Q: The target is the bacterial UPF0235 protein CL676_08670: MKKVKVQVKPNSKHESVELGPSGEYLVRVNAPPVEGKANERVQALLAKHFGVAKSRVRLKTGGKSKLKIFEIDLE

The starting antibody Fv, numbered sequentially along each chain, is: VH: QVQLVQSGAEVKKPGSSVKVSCKASGGIFSDGPLSWVRQAPGQGLEWMGGIILIFNRANYAQKFQGRVTITADESTSTAYMELSSLRSEDTAVYYCARLGSPGSGASDIWGQGTMVTVSS VL: DIQMTQSPSTLSASVGDRVTITCRASRDIDDWLAWYQQKPGKAPKLLIYLAKYLASGVPSRFSGSGSGTEFTLTISSLQPDDFATYYCQQSDDAPSLTFGGGTKVEIK

Predicted complex (target, then binder):
């Protein structure tokens, strides 16, 4: 299992996953920050970024906070 | 700033094997997966398989299962693709690439390609 | 297994023409589709990702649209640099990937 720190920018014109200089990912999504919509889109983008099934990527902590931790199932 | 540099062209006989290397420089080697894509002369792009670098786990297109082996060496930032039991129809340019990843700032990274010619 | 069907396979056009290339998936792939351009002797280059976003450095005359099973790449005014082969690629069932058969855009 690997944990990644993610800063989410919702309501973006473009979607992207970028690794920042501090080792945190910046993920831009074209989704509102309500009812887990942005988090679900972040999950999908991270899965594609790491080349894993979406079900292997889970929000661990920080549902409403700006800095979130996602878990990626390594095994 | 990540770059992928592949090993040089090869001429092989049918029944033999070829191993192509792909050395990454710049960036973080394990950030995102690495794919192998081939293209026969005058033909389209064909995904062969890839490696999920953060797990060091290879996965293969069904067509190549059993003939292809994809590995990586993190200490040298180098991925490898070995194709065995070569046939004339395996004559192609072989690319390593990071593709289908939105995390590269909406850009892809391809090696320069390695021509493999299989002839008797 | 997701099959990607591109049409047309070959297209003849003149500079200034509006060019439309289509790609059809055998099942719903949402927006997990990319478009690549390839010139002879060169590696492919990403043009469009997530069906509609321009990759870095790609001219604005290129645009992508579609979702689900039907996707289009449009060149609003064809330029000399645009004579190339174009490929779509799905990533919905990653780690497995599938390319379309390609569309060669030739000078008329």
């Amino acid at each position: 299992m690997k944990k990644v720190k993610v800063q989410v920018k919702p309501n973006s014109k473009h979607e992207s996953v970028e690794l920042g200089p501090s080792g945190e990912y910046l993920v831009r999504v074209n989704a509102p920050p309500v009812e887990g919509k942005a988090n679900e889109r972040v999950q999908a983008l991270l899965a594609k970024h790491f080349g894993v099934a979406k079900s292997r990527v889970r929000l661990k902590t920080g549902g409403k906070s700006k800095l979130k931790i996602f878990e990626i199932d390594l095994e | 700033q990540v770059q992928l540099v592949q090993s040089g062209a090869e001429v092989k006989k049918p029944g033999s094997s070829v191993k192509v290397s792909c050395k990454a420089s710049g960036g973080i080697f394990s950030d995102g997966p690495l794919s192998w894509v081939r293209q026969a002369p005058g033909q389209g792009l064909e995904w062969m398989g890839g490696i999920i670098l953060i797990f060091n786990r290879a996965n293969y297109a069904q067509k190549f299962q059993g003939r292809v082996t994809i590995t990586a060496d993190e200490s040298t930032s180098t991925a490898y693709m070995e194709l065995s039991s070569l046939r004339s129809e395996d004559t192609a340019v072989y690319y390593c690439a990071r593709l289908g990843s939105p995390g590269s700032g909406a850009s892809d990274i391809w090696g320069q390609g390695t021509m493999v010619t299989v002839s008797s | 297994d997701i099959q990607m069907t591109q049409s047309p396979s070959t297209l003849s056009a003149s500079v200034g023409d509006r060019v439309t290339i289509t790609c059809r998936a055998s099942r719903d792939i949402d927006d997990w589709l990319a478009w690549y351009q390839q010139k002879p002797g060169k590696a492919p280059k990403l043009l469009i990702y997530l069906a509609k976003y321009l990759a870095s450095g790609v001219p604005s005359r290129f645009s992508g649209s579609g979702s689900g099973t039907e996707f289009t790449l449009t060149i609003s005014s064809l330029q000399p640099d645009d004579f190339a082969t174009y490929y779509c690629q799905q990533s919905d069932d990653a780690p497995s990937l599938t390319f379309g058969g390609g569309t060669k855009v030739e000078i008329k």

A: All structures and outcomes here are predicted rather than measured, and real binding may differ.

Q: How does the first candidate fare, with heavy Gly100→Thr and Pro102→Val in CDR-H3 and light Ala94→Val in CDR-L3?

A: It scores above the start and becomes the parent, the base for further edits. Light Val94 packs against target Lys48 and Gly51, where alanine only grazes Lys48. Heavy Thr100 brushes target His49, while heavy Val102 lacks proline's backbone hydrogen bond to target Val17 in this model. No single edit can take the credit.

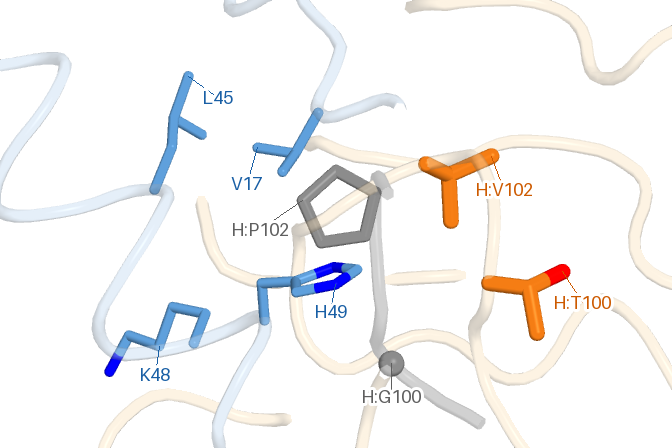
Heavy Pro102→Val and Gly100→Thr, with old side chains gray, new ones orange, and target Val17, Leu45, Lys48 and His49 blue. Each close-up shows one of several predicted models, with close polar atoms joined by dashes; a bond that most other predictions lack is treated as absent in the text.

Q: What about heavy Ile28→Thr, Ile54→Val and Gly105→Pro, one in each heavy CDR?

A: The set is computed to be unfavorable and is dropped. Heavy 28 loses most of its packing on target Leu19, heavy 54 still meets target Phe50, and heavy 105 loses a faint touch on target Lys48. Reduced hydrophobic surface may contribute.

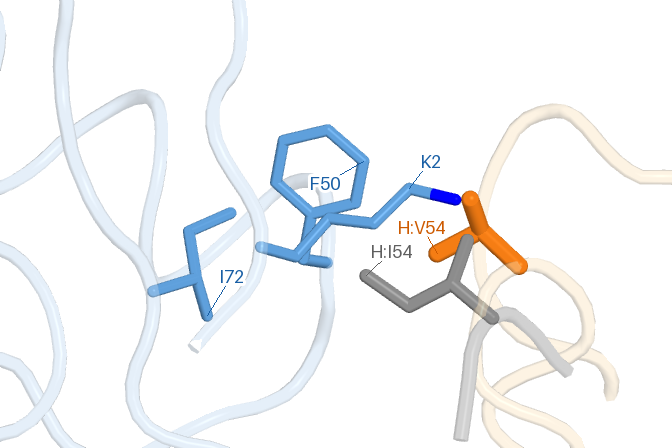
Heavy Ile54→Val beside target Lys2, Phe50 and Ile72.

Q: And heavy Asp31→Tyr in CDR-H1, with light Asp93→Pro and Pro95→Leu in CDR-L3?

A: This candidate scores far below the parent, which stays. Heavy Asp31 hydrogen-bonds to target Tyr25 and His49, whereas the two original light residues hardly reach the target. The edited antibody cannot be placed reliably, so its contacts are unknown.

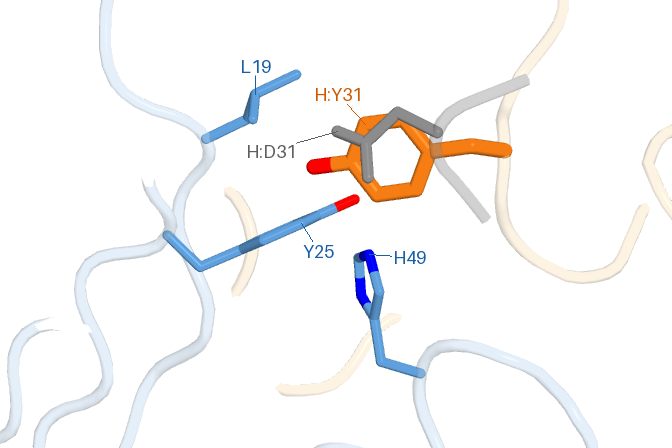
Heavy Asp31→Tyr with target Leu19, Tyr25 and His49.

Q: What comes of heavy Ser101→Lys with light Asp92→Tyr?

A: The pair is computed to be strongly unfavorable and is discarded. In the parent, heavy Ser101 skims target Ser16 through Glu18, and light Asp92 holds target Lys48 by a salt bridge and a backbone hydrogen bond. Losing that charge pairing could matter, but there is no trustworthy new pose to check.

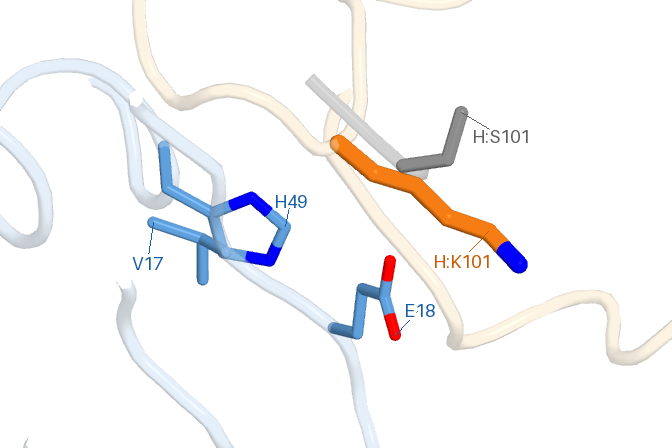
Heavy Ser101→Lys near target Val17, Glu18 and His49.

Q: How does heavy Ser104→Pro in CDR-H3 do alone?

A: It scores below the parent and is not kept. Serine just grazes target Lys48, while proline packs against target Val17 and Leu45, so the contacts do not explain the decline.

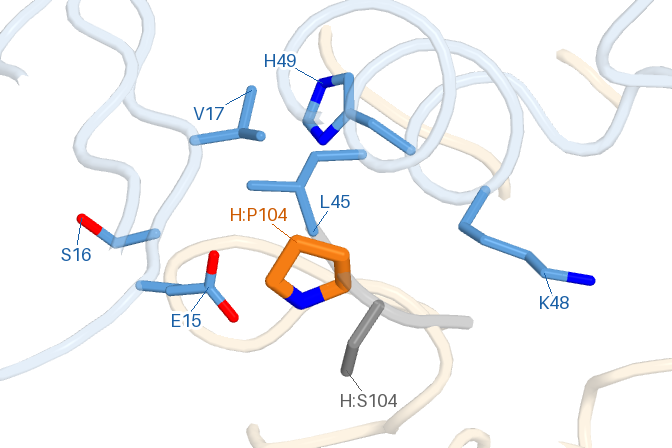
Heavy Ser104→Pro among target Glu15, Ser16, Val17, Leu45, Lys48 and His49.

Q: What about heavy Ser30→Asn, Arg57→Thr and Asp108→Gly?

A: Together they are computed to be favorable, giving a new parent. Heavy Asn30 just reaches target Phe50, and heavy 108 has no lasting contact either way. In CDR-H2, heavy 57 gives up a hydrogen bond to the backbone of target Leu74. The arginine lies near target Arg56 in the starting model, so relief of repulsion is one possibility.

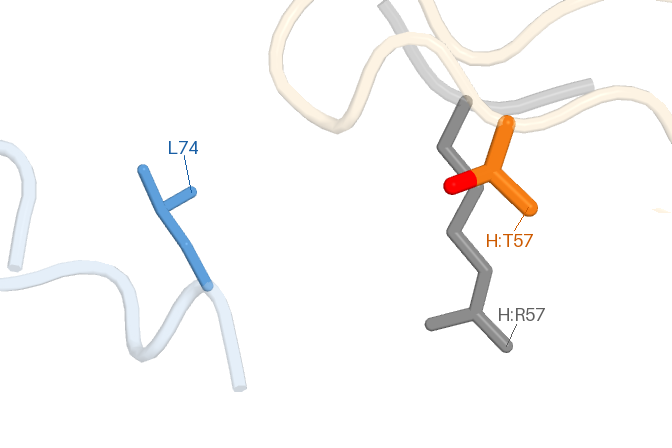
Heavy Arg57→Thr next to target Leu74.

Q: And heavy Phe55→His, also in CDR-H2?

A: It scores about level with the parent, and phenylalanine stays. Packing across target Val52, Arg56, Asp73 and Leu74 shrinks to Leu74 alone, but histidine adds a hydrogen bond to that residue's backbone, which may compensate.

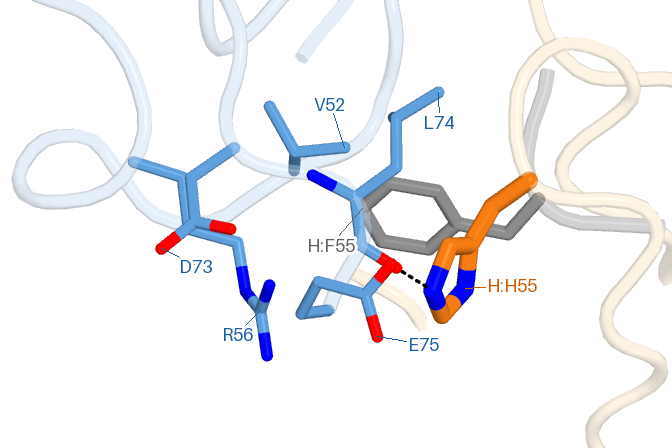
Heavy Phe55→His with target Val52, Arg56, Asp73, Leu74 and Glu75.

Q: What happens with heavy Ser104→Gly plus light Trp32→Tyr in CDR-L1 and Leu50→Tyr in CDR-L2?

A: The candidate falls far below the parent and is set aside. Heavy 104 loses a backbone hydrogen bond to target Val17. Light Trp32 covers target Ala44, Leu45 and Lys48, but tyrosine keeps only Lys48. Light 50 trades packing on target Leu45 for hydrogen bonds to target Glu15 and Arg41, while light Asp31 loses its salt bridge to that arginine. Uncovering the helix's hydrophobic face is a plausible cost.

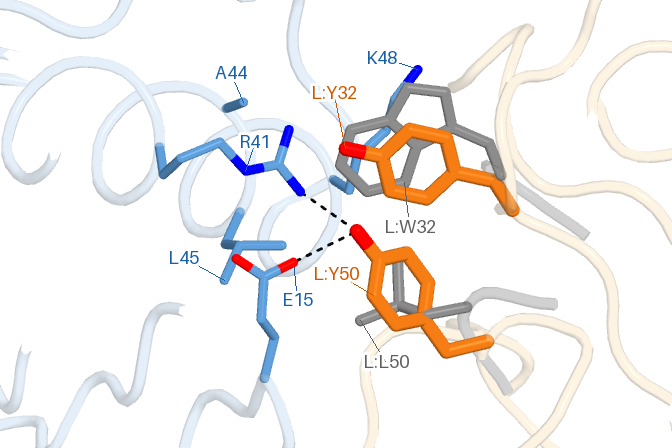
Light Trp32→Tyr and Leu50→Tyr with target Glu15, Arg41, Ala44, Leu45 and Lys48.

Q: How about heavy Ser104→Pro together with light Pro95→Lys?

A: This pair scores above the parent, and both edits carry forward. Heavy 104 exchanges its backbone bond to target Val17 for a faint touch on target Ser16, and light 95 stops grazing target Gly51. Elsewhere, heavy Thr100 gains a hydrogen bond to the backbone of target Lys48. Since the proline alone is unfavorable on an earlier parent, either the lysine or the changed background may matter.

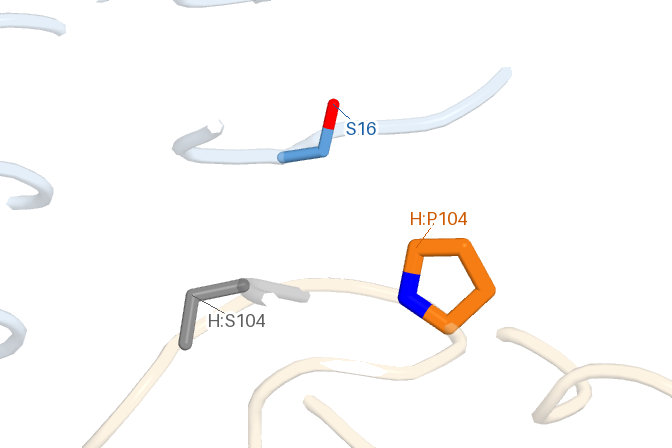
Heavy Ser104→Pro near target Ser16, with the old binder overlaid on the new pose.

Q: What does light Tyr53→His in CDR-L2 do?

A: It is computed to be highly unfavorable, so tyrosine remains. Tyrosine lies against target His14 and Glu15 and hydrogen-bonds to the latter, while histidine only brushes them and target Lys13. The shorter side chain probably cannot reach this loop as well.

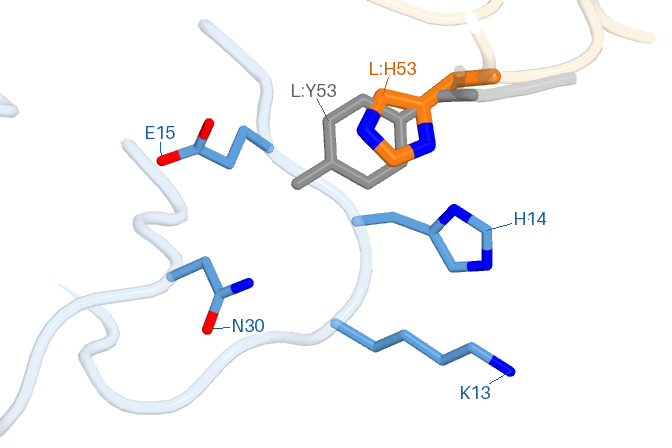
Light Tyr53→His beside target Lys13, His14, Glu15 and Asn30.

Q: And light Tyr49→Ile, in the framework?

A: That scores below the parent and is dropped. Tyrosine hydrogen-bonds to the backbone of target Glu15. Isoleucine has no hydroxyl and scarcely meets that residue, which likely explains the loss.

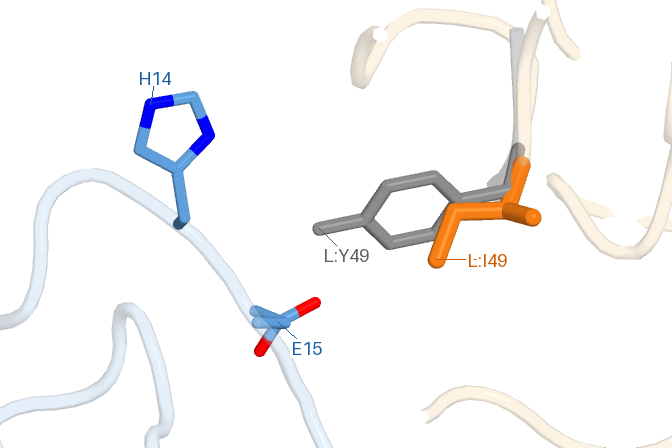
Light Tyr49→Ile near target His14 and Glu15.

Q: What of heavy Ile28→Leu and Gly103→Leu with light Asp31→Gln?

A: The combination scores far below the parent, which stands. Heavy 28 still rests on target Leu19. Heavy 103 goes from slight contact to packing on target Val17, Glu18 and His49, while heavy Val102 shifts off target Ser16 and Lys48. Light 31 swaps its salt bridge to target Arg41 for a hydrogen bond. Crowding in CDR-H3 or the lost charge could be responsible.

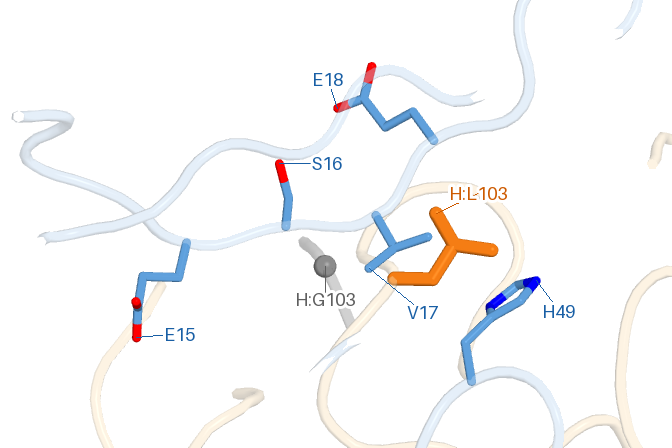
Heavy Gly103→Leu with target Glu15, Ser16, Val17, Glu18 and His49.

Q: What if heavy Thr100→Gly and Val102→Pro restore those starting residues?

A: The reversal is computed to be unfavorable and is not adopted. Glycine loses threonine's hydrogen bond and packing at target Lys48. Proline keeps the backbone bond to target Val17 that valine makes in this parent. That points toward heavy Thr100, though the pair is not separated.

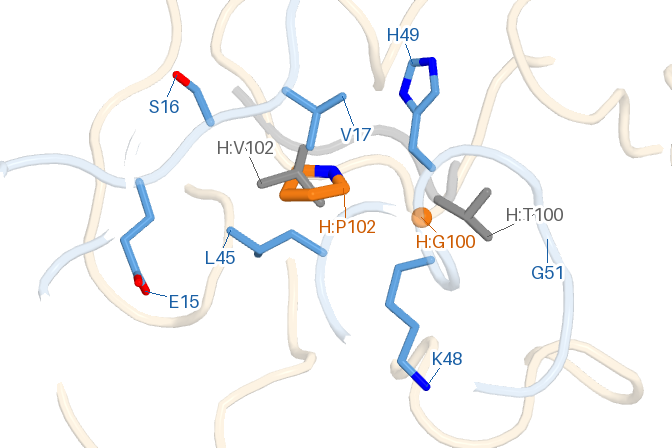
Heavy Val102→Pro and Thr100→Gly amid target residues including Val17, Leu45, Lys48 and His49.

Q: How do heavy Ile28→Ser and light Asp92→Gly fare?

A: They score below the parent, and neither is kept. Serine barely reaches target Leu19, where isoleucine packs, and light 92 loses its backbone hydrogen bond to target Lys48, perhaps because glycine loosens the loop. Either loss could count.

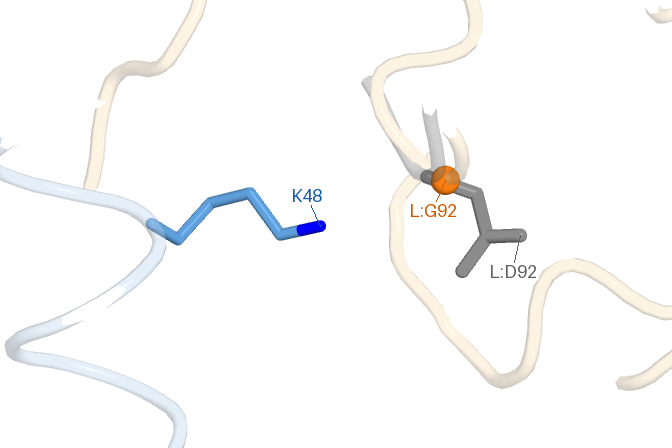
Light Asp92→Gly beside target Lys48.

Q: And heavy Gly32→Gln in CDR-H1?

A: It is computed to be favorable and joins the parent. Glutamine packs against target His49, which glycine hardly touches. Neighboring heavy Asp31 leaves that histidine, gaining a salt bridge to target Lys2 and packing on target Phe50. The benefit may come from both the filled space and this rearrangement.

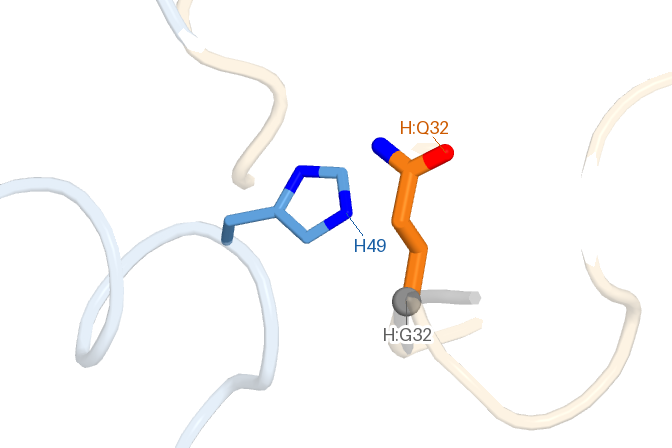
Heavy Gly32→Gln next to target His49.

Q: Which design is best overall?

A: That last candidate, which scores far above the start and has a confidently predicted interface. It carries heavy Ser30→Asn, Gly32→Gln, Arg57→Thr, Gly100→Thr, Pro102→Val, Ser104→Pro and Asp108→Gly, plus light Ala94→Val and Pro95→Lys.

Its sequence is: VH: QVQLVQSGAEVKKPGSSVKVSCKASGGIFNDQPLSWVRQAPGQGLEWMGGIILIFNTANYAQKFQGRVTITADESTSTAYMELSSLRSEDTAVYYCARLTSVGPGASGIWGQGTMVTVSS VL: DIQMTQSPSTLSASVGDRVTITCRASRDIDDWLAWYQQKPGKAPKLLIYLAKYLASGVPSRFSGSGSGTEFTLTISSLQPDDFATYYCQQSDDVKSLTFGGGTKVEIK

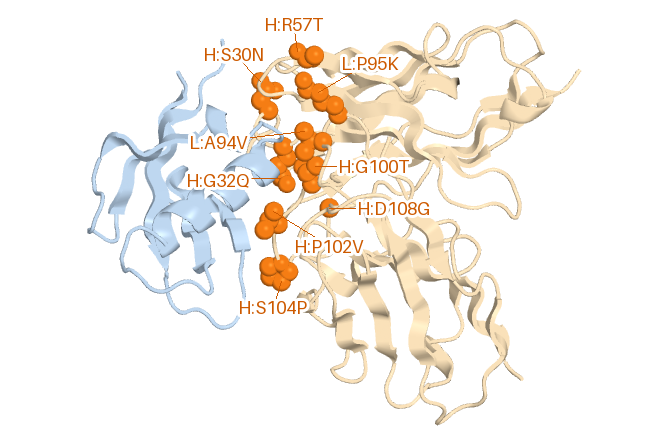
The final complex, with the target pale blue, the binder pale orange and side chains that differ from the start as orange spheres.

Q: What does this target want from a binder?

A: The predictions favor surrounding the target helix bearing Leu45, Lys48 and His49. Light Trp32, Leu50 and Val94 and heavy Val102 supply hydrophobic packing, and heavy Gln32 reaches target His49. Heavy Thr100 and the backbones of light Ser91 and Asp92 hydrogen-bond to target Lys48.

Around this center, they favor tyrosines at light 49 and 53 for target Glu15, and aspartates at heavy 31 and light 31 facing target Lys2 and Arg41, respectively. Hydrophobic heavy Ile28 suits target Leu19, as heavy Pro33 and Ile54 suit target Phe50, while heavy 55 accepts phenylalanine or histidine.

The clearest thing to avoid is replacing either tyrosine. Combined edits also argue, less directly, against shrinking light Trp32 or heavy Ile28, removing the interface aspartates, or adding bulk at heavy 101 and 103.